# Changing a minibinder against an SIS domain-containing protein

The target is an SIS domain-containing protein from a Porticoccaceae bacterium: MINLEDRIFRYFQESIEITMHVGEKFTQEIISAVDIISTSLLSDGTIFTYGENEASIVSNFISTRLTTGCSIDRPPFKCLNINQSSSFNTQSRLLSSHSKKSDVLVTIFNKNISDNMSNLLKIANDSELSVISISAFENKNLSQLELYNKVTINLNGISKSALILAEIEISRCICSLIEESIFGV

The starting design is a 63-residue minibinder: MDLREVEEEVFKIYLAVIKVLFQLIKAYPEDEDIARRLREMAREVRRIYREERREFKEEARRE

Co-folded model of the target and the binder:
Amino acid sequence: MINLEDRIFRYFQESIEITMHVGEKFTQEIISAVDIISTSLLSDGTIFTYGENEASIVSNFISTRLTTGCSIDRPPFKCLNINQSSSFNTQSRLLSSHSKKSDVLVTIFNKNISDNMSNLLKIANDSELSVISISAFENKNLSQLELYNKVTINLNGISKSALILAEIEISRCICSLIEESIFGV
Amino acid sequence: MDLREVEEEVFKIYLAVIKVLFQLIKAYPEDEDIARRLREMAREVRRIYREERREFKEEARRE
């Protein structure tokens, strides 16, 4: 009954639809994120990234792109990916003691705000960092995120199986547009 | 000062200049003549940086 070739085709067709939908729906939030991050980098700021669980793939992707480049040969931008490992407390203390107003925290998470995430958001708020989130989250967290975040790209309408795809595509777009903004490509 | 330290300083200068030009463009959103002049300046600054970057890479390869 089920043709695997047809199922594969439909799988990628759905992926394209999700990607287009996300790009259209969050155009303004993506523009704002690019502006916030570019302004920070032009002011000698540091971009901190943190992704929870599987979303750590996305936070690492962003930091790698900002460090090594997307399409432009350039020196690395200042970017630090915060790990969920045993060094998390050390890294969060560095954010607390060495971050400044022109710095940015980019967070990616796909459910509840964990203790680690809550701690980072509190540190960012106390240090007046701009916070950008790309996430699906529970409604109970919405007002807290609206209070802390300069930008929230709310993926609650995206299926759970496609969240990482959407987050990577948004992050890829943001990183590319940052380079276009600063280098005029 | 070594080659990499010089390149780091050049990059910081480039970013500072681009920052100022973006701030000035944002300050005069409806003035087409000022915006045009500032975009021309940005293009020239980018051209100079690309040349400097190419020279840096050529010099670095000799080492």

The site on the target spans a helical stretch from D35 to S43, a loop from I72 to F77, and residues S181 to V185, where the last helix ends. Hydrophobic side chains such as L42, P75, F77 and F183 lie between the acidic D35 and D73. The binder meets this surface with two helices.

All structures and binding effects here are computed predictions, not laboratory measurements. Each trial is built on and compared with the baseline, the best design up to that point.

## Trial 1: A42H

In silico, the A42H variant's affinity declines relative to the baseline. The binder's A42, in helix 2, has no steady contact with the target, and with histidine there the binder cannot be placed reliably. The larger ring may crowd its surroundings, but the contacts do not show this.

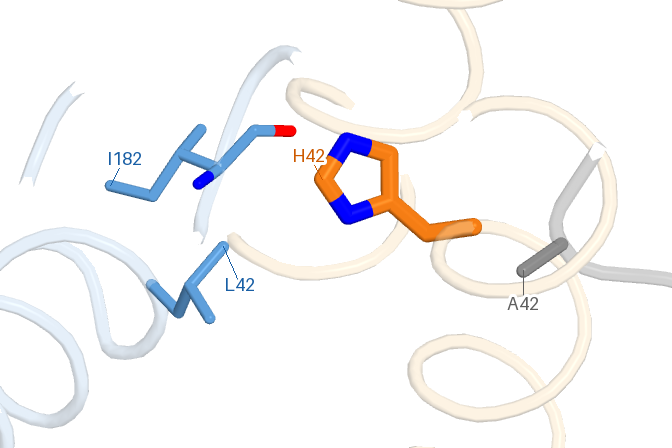
A42H near target L42 and I182, with the old side chain gray, the new one orange and target residues blue. In every panel, a dashed line is a polar contact in that particular model; the description keeps to bonds found in a majority of the models.

## Trial 2: R46L

If R46L is applied, predicted binding goes down. R46, in binder helix 2, rests against the target's F183 and G184, whereas the leucine variant has no dependable binding mode. Leucine is shorter and has no polar tip, so this spot may need more than hydrophobic contact.

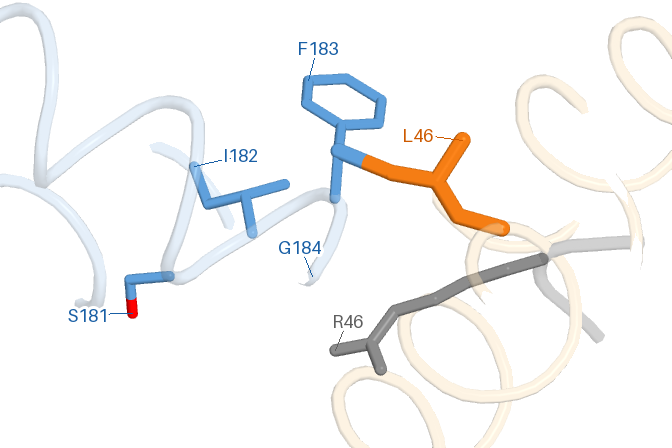
R46L with target residues S181, I182, F183 and G184.

## Trial 3: Y14F

If Y14F is made, modelled binding is better. In binder helix 1, Y14 lies against target F183 and hydrogen-bonds to the backbone of I182. Phenylalanine gives up that bond and packs against both residues. Elsewhere, the binder's E7 gains contact with target P75, while its F22 loses contact with S181.

A hydroxyl must shed water to enter an interface, and here the hydrogen bond may not repay that cost. Y14F becomes the baseline.

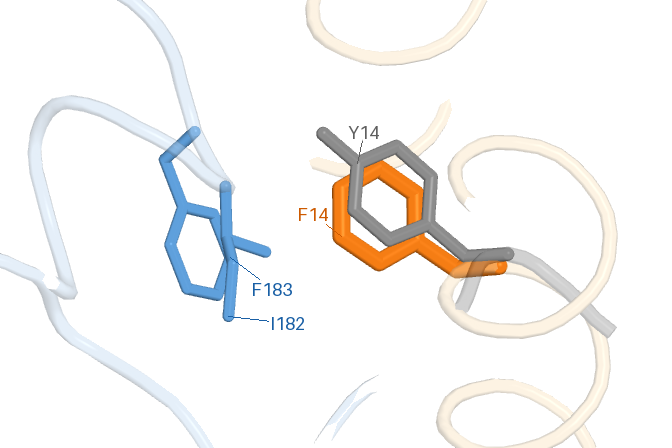
Y14F beside target I182 and F183.

## Trial 4: L15R, F22L, K26L and R50S

Predicted engagement of the target by this variant wanes sharply, and no reliable arrangement emerges. In the baseline, binder L15 touches target L42 and F77, F22 touches L42, K26 grazes D35, and R50 hydrogen-bonds to the backbone of F183 and G184. Putting a charge among hydrophobic residues at position 15 could be costly, as could shortening R50, but the four changes cannot be separated.

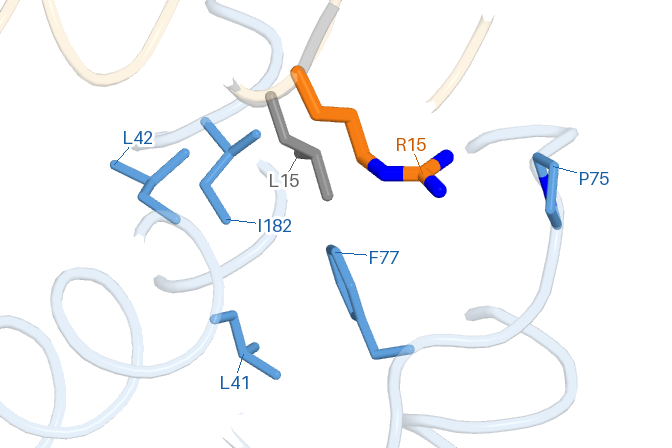
L15R near target L41, L42, P75, F77 and I182, with the variant laid onto the baseline's pose.

## Trial 5: L15M

The L15M variant is expected to associate about as readily as the baseline. Methionine keeps leucine's contacts with target L42 and F77 and also reaches L41 and I182. Its flexible, nonpolar chain suits this patch, though ordering that chain may offset the wider contact. The baseline keeps L15.

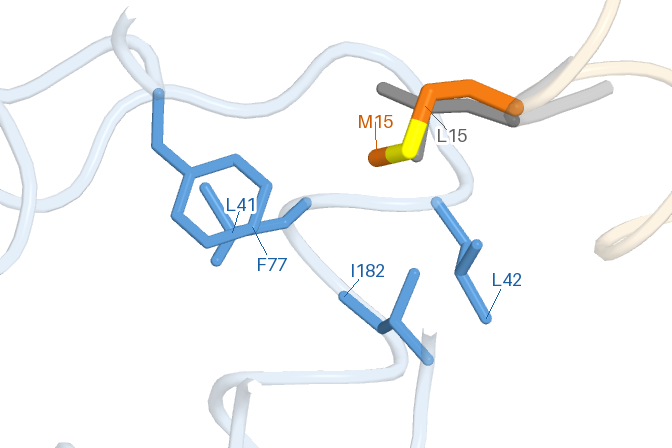
L15M among target L41, L42, F77 and I182.

## Trial 6: F11Y, F14L, R53Q and K57P

Bearing these changes, the binder is predicted to bind far less strongly, and its position becomes uncertain. The baseline's F11 lies against target P75, F77 and F183, and its F14 against I182 and F183. R53 runs along D73 to P75, and both it and K57 form salt bridges with D73.

The variant alters both aromatic rings, removes both charges and puts a proline into helix 2. Any of these could contribute.

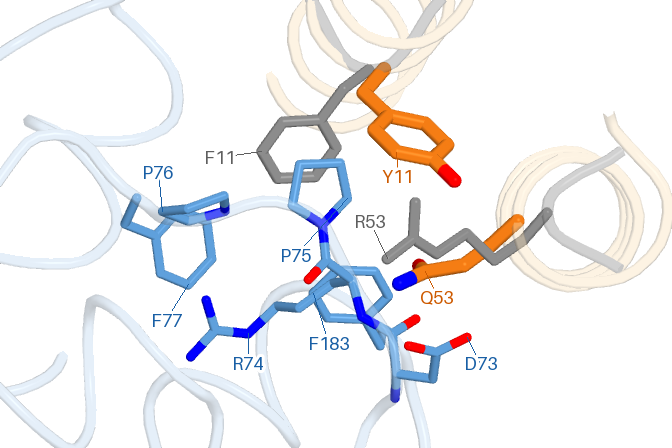
F11Y and R53Q near target D73 to F77 and F183, overlaid on the baseline's pose.

## Trial 7: A42H

In silico, A42H lowers affinity steeply when tried on the baseline that carries F14. Again the alanine has no steady target contact, and the histidine variant cannot be placed with confidence. Getting the same direction in two backgrounds suggests that space is limited here, although the contacts leave the cause open.

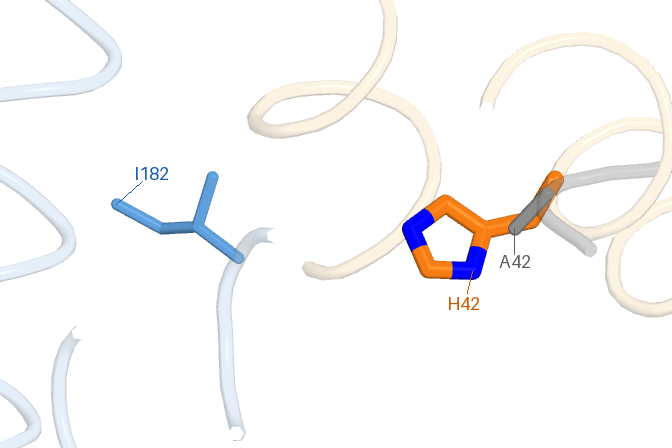
A42H near target I182, with the variant superimposed on the baseline's pose.

## Trial 8: F11S

If F11S is applied, computed binding drops a long way. The binder's F11, in helix 1, links P75 and F77 of the target's loop with F183 at the end of its last helix. Small, polar serine cannot cover that hydrophobic surface, which probably explains why the variant finds no convincing fit.

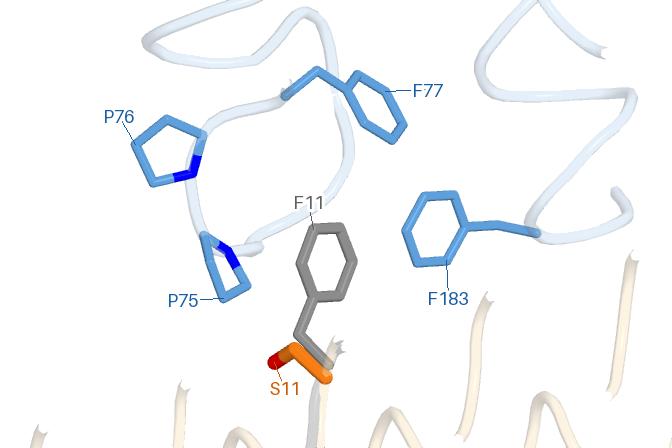
F11S near target P75, P76, F77 and F183, shown in the baseline's pose.

## Trial 9: L15I, I18V, K19N and K57H

If these changes are made, predicted binding is poorer. I15 keeps target L42 but loses F77, while V18 still touches L42. N19 trades contact with S43 for a hydrogen bond to the L42 backbone, and H57 replaces the salt bridge to D73 with a hydrogen bond. The binder's K26 gains a hydrogen bond to T39, but its R53 no longer packs along D73 to P75.

The new hydrogen bonds apparently do not make up for the lost packing and charge pairing, though no single change can be blamed.

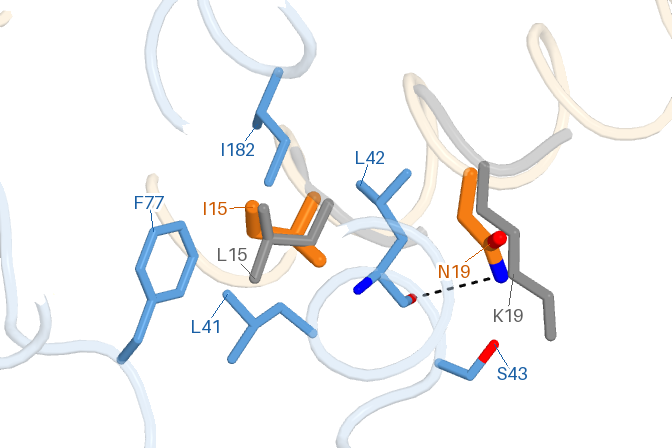
L15I and K19N with target L41, L42, S43, F77 and I182.

## Trial 10: E7V

Modelled engagement of the target by the E7V variant falls off heavily. The binder's E7, early in helix 1, leans on target P75, and with valine the complex is no longer well defined. Valine is shorter and less favorable in a helix, but that modest contact does not explain so large an effect.

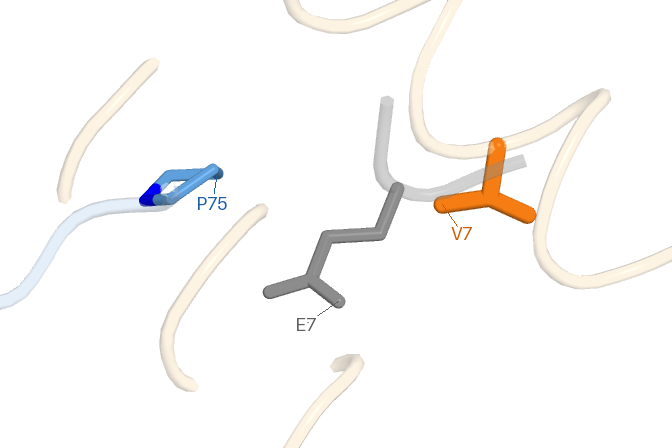
E7V beside target P75, with the variant placed in the baseline's pose.

## Trial 11: R46Y

The R46Y variant is predicted to associate much less readily than the baseline. In this background, binder R46 touches target F183 and G184 and hydrogen-bonds to the backbone of S181, I182 and F183.

Carbonyl groups at the end of a helix lack their usual partners, and arginine's positive tip is well suited to cap them. Tyrosine cannot offer the same array of donors, a likely reason that the variant has no settled placement.

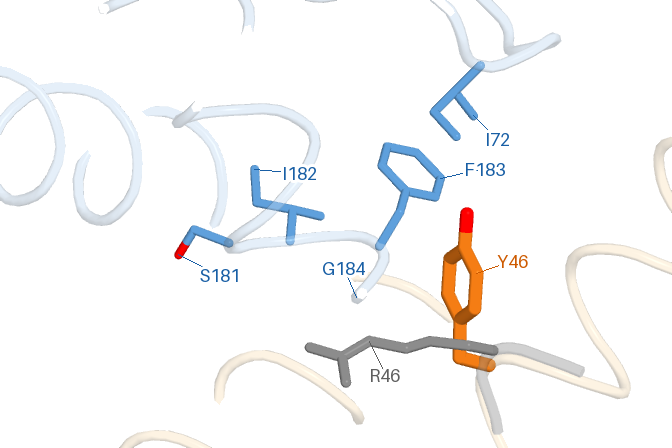
R46Y near target I72 and S181 to G184, overlaid on the baseline's pose.

## Trial 12: E7D, F11L, F14Y and K57F

Bearing these changes, the binder is expected to bind far more weakly, and no trustworthy complex results. The variant shortens the side chain next to target P75, removes the ring spanning P75, F77 and F183, and takes away a charge that pairs with D73. It also restores the tyrosine at position 14, the only one of these differences examined alone. The share of each is unknown.

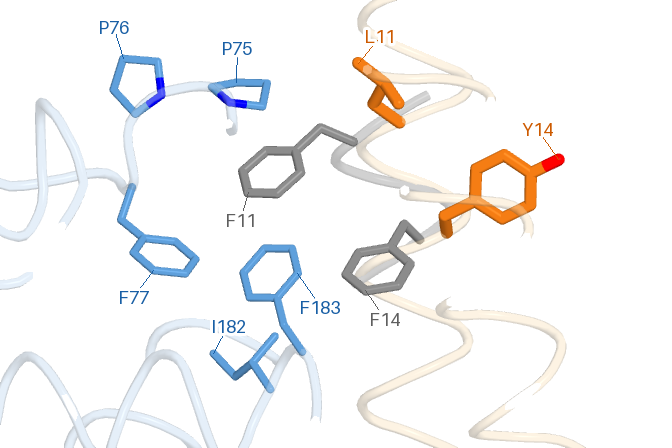
F11L and F14Y near target P75, P76, F77, I182 and F183, laid onto the baseline's pose.

## Trial 13: R46L

In silico, R46L reduces affinity greatly in the F14 background, again leaving the binder's placement unresolved. Leucine cannot make any of arginine's hydrogen bonds to the backbone of target S181, I182 and F183. Together with R46Y, this suggests that bulk is no substitute for those bonds.

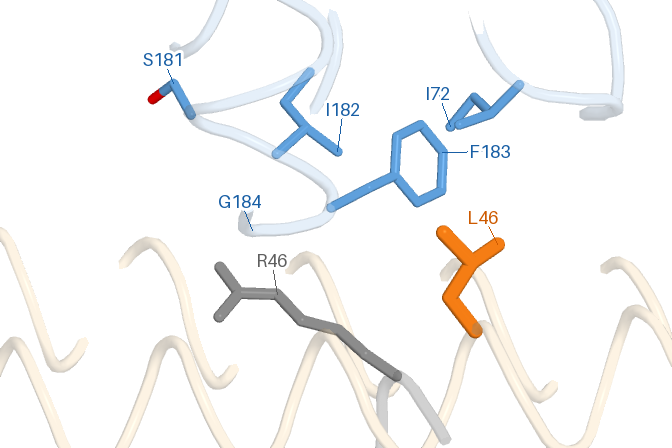
R46L with target I72 and S181 to G184.

## Trial 14: F14Y, K19Y, K26R and R46I

If these changes are applied, predicted binding goes down sharply, with no reliable fit to inspect. In the baseline, F14 lies on target I182 and F183, K19 lies on L42 and S43, K26 just reaches D35, and R46 caps the helix end. Losing R46 and reverting F14 both match earlier unfavorable comparisons, so the result says little about K19Y or K26R.

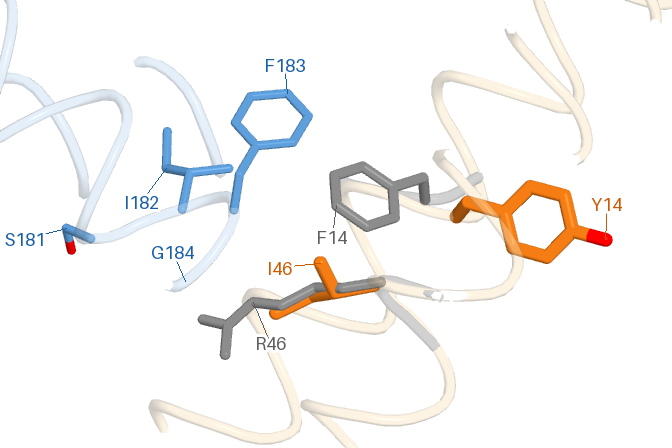
R46I and F14Y near target S181 to G184, superimposed on the baseline's pose.

## Trial 15: K19G

If K19G is made, binding is predicted to be better. K19, in binder helix 1, rests on target L42 and S43, whereas glycine only brushes L42. The binder's F11 also loses contact with F183.

These losses do not explain a gain, and glycine usually destabilizes a helix. Perhaps removing the long, charged side chain relieves crowding or a desolvation cost. K19G joins Y14F in the baseline.

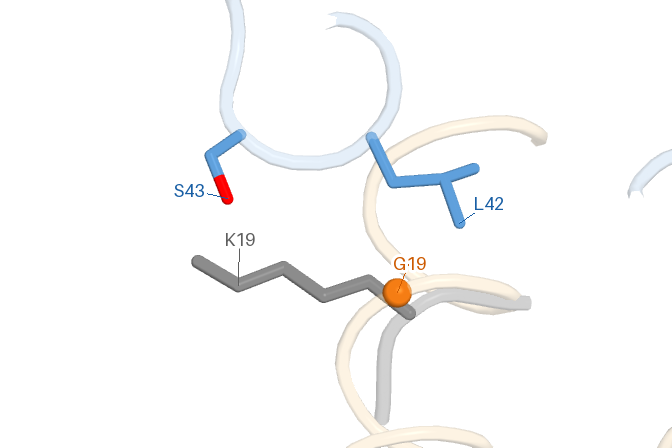
K19G opposite target L42 and S43.

## Trial 16: E7Y, F22Q, R53L and K57R

Computed engagement of the target by this variant weakens. Y7 keeps the contact with target P75. Q22 exchanges packing on L42 and S181 for a hydrogen bond to the S181 backbone. R57 retains the salt bridge with D73 and adds a hydrogen bond to its backbone. L53 hardly reaches D73, giving up arginine's salt bridge and its packing along the loop.

Reduced packing may outweigh the new bonds, but the cause is not isolated.

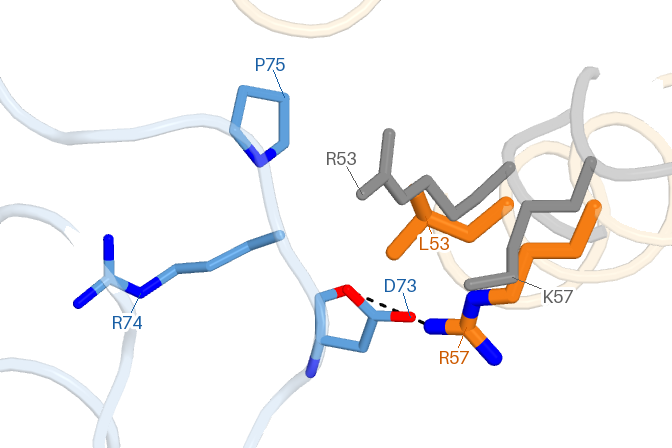
R53L and K57R beside target D73, R74 and P75.

## Trial 17: L15M, F22Q, K26R and R53W

This variant is predicted to associate more readily than the baseline. M15 adds target L41 and I182 to its contacts with L42 and F77. Q22 leaves L42 and S181 to hydrogen-bond with T39, and R26 also bonds to T39 while keeping the salt bridge to D35. W53 has no steady target contact, so R53's salt bridge is evidently dispensable in this combination.

Elsewhere, binder F11 gains contact with R74, R50 bonds to the G184 backbone, and E7 comes close to the like-charged D73. R46 stops packing on G184, and K57 on D73.

The polar network around T39 is a plausible source of the gain. However, L15M alone made little difference earlier and F22Q also appeared in a poorer variant, so credit belongs to the set. All four changes enter the baseline.

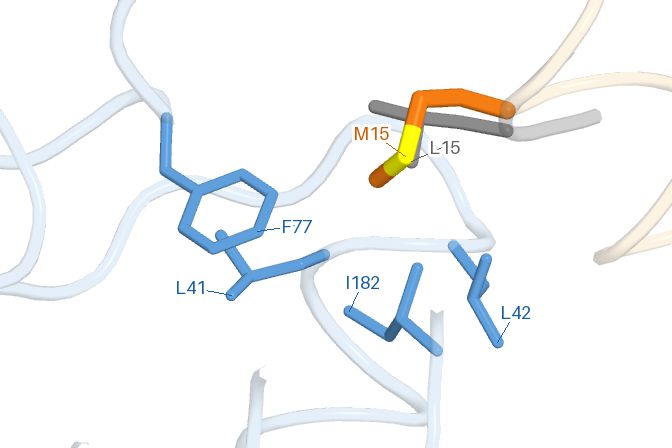
L15M with target L41, L42, F77 and I182.

## Trial 18: R46T

Bearing R46T, the binder is modelled to bind much less strongly. Threonine still touches target F183 but loses the hydrogen bonds to the S181 and I182 backbone, presumably because it is too short. Binder R50 also loses its bond to the F183 backbone, F11 leaves R74, and E7 moves away from D73. The baseline keeps R46.

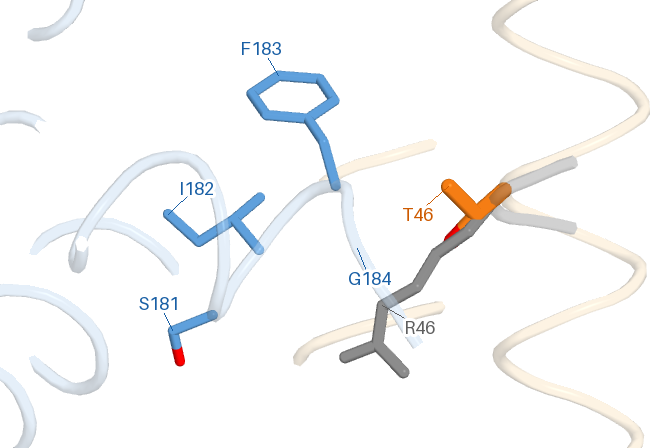
R46T with target S181, I182, F183 and G184.

## The best design and what the target wants

The best design carries Y14F, L15M, K19G, F22Q, K26R and R53W: MDLREVEEEVFKIFMAVIGVLQQLIRAYPEDEDIARRLREMAREVRRIYREEWREFKEEARRE

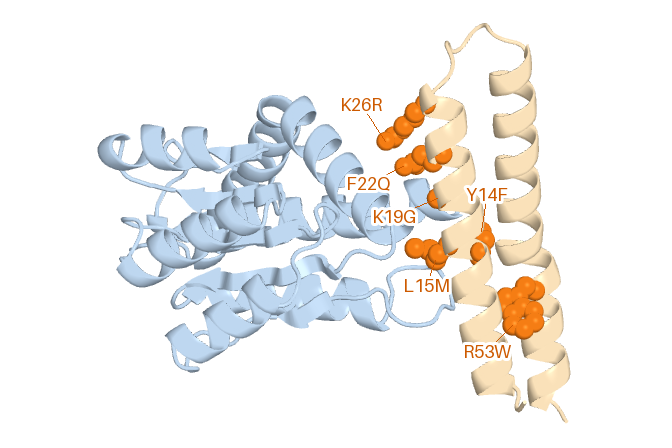
The final complex, with the target pale blue, the binder pale orange and side chains that differ from the start as orange spheres.

Its interface is confidently modelled, and its predicted binding is far better than that of the starting design.

The predictions favor a hydrophobic center on binder helix 1. F11 spans target R74, P75, F77 and F183, and position 14 does better as phenylalanine than tyrosine against I182 and F183. Leucine or methionine suits position 15, and I18 rests on L42. At position 19, glycine does better than lysine.

On helix 2, they favor arginine at 46 to cap the backbone at the end of the target's last helix. R50 makes similar bonds and Y49 lies against F183, though neither is changed alone. At the edges, Q22 and R26 meet T39, R26 pairs with D35, and K57 and R61 pair with D73. The individual value of these contacts is less certain.

The predictions argue against replacing R46, shrinking F11 to serine, and putting histidine at 42 or valine at 7. They also give no reason to add contacts for their own sake, since the two single changes that improve predicted binding both remove atoms.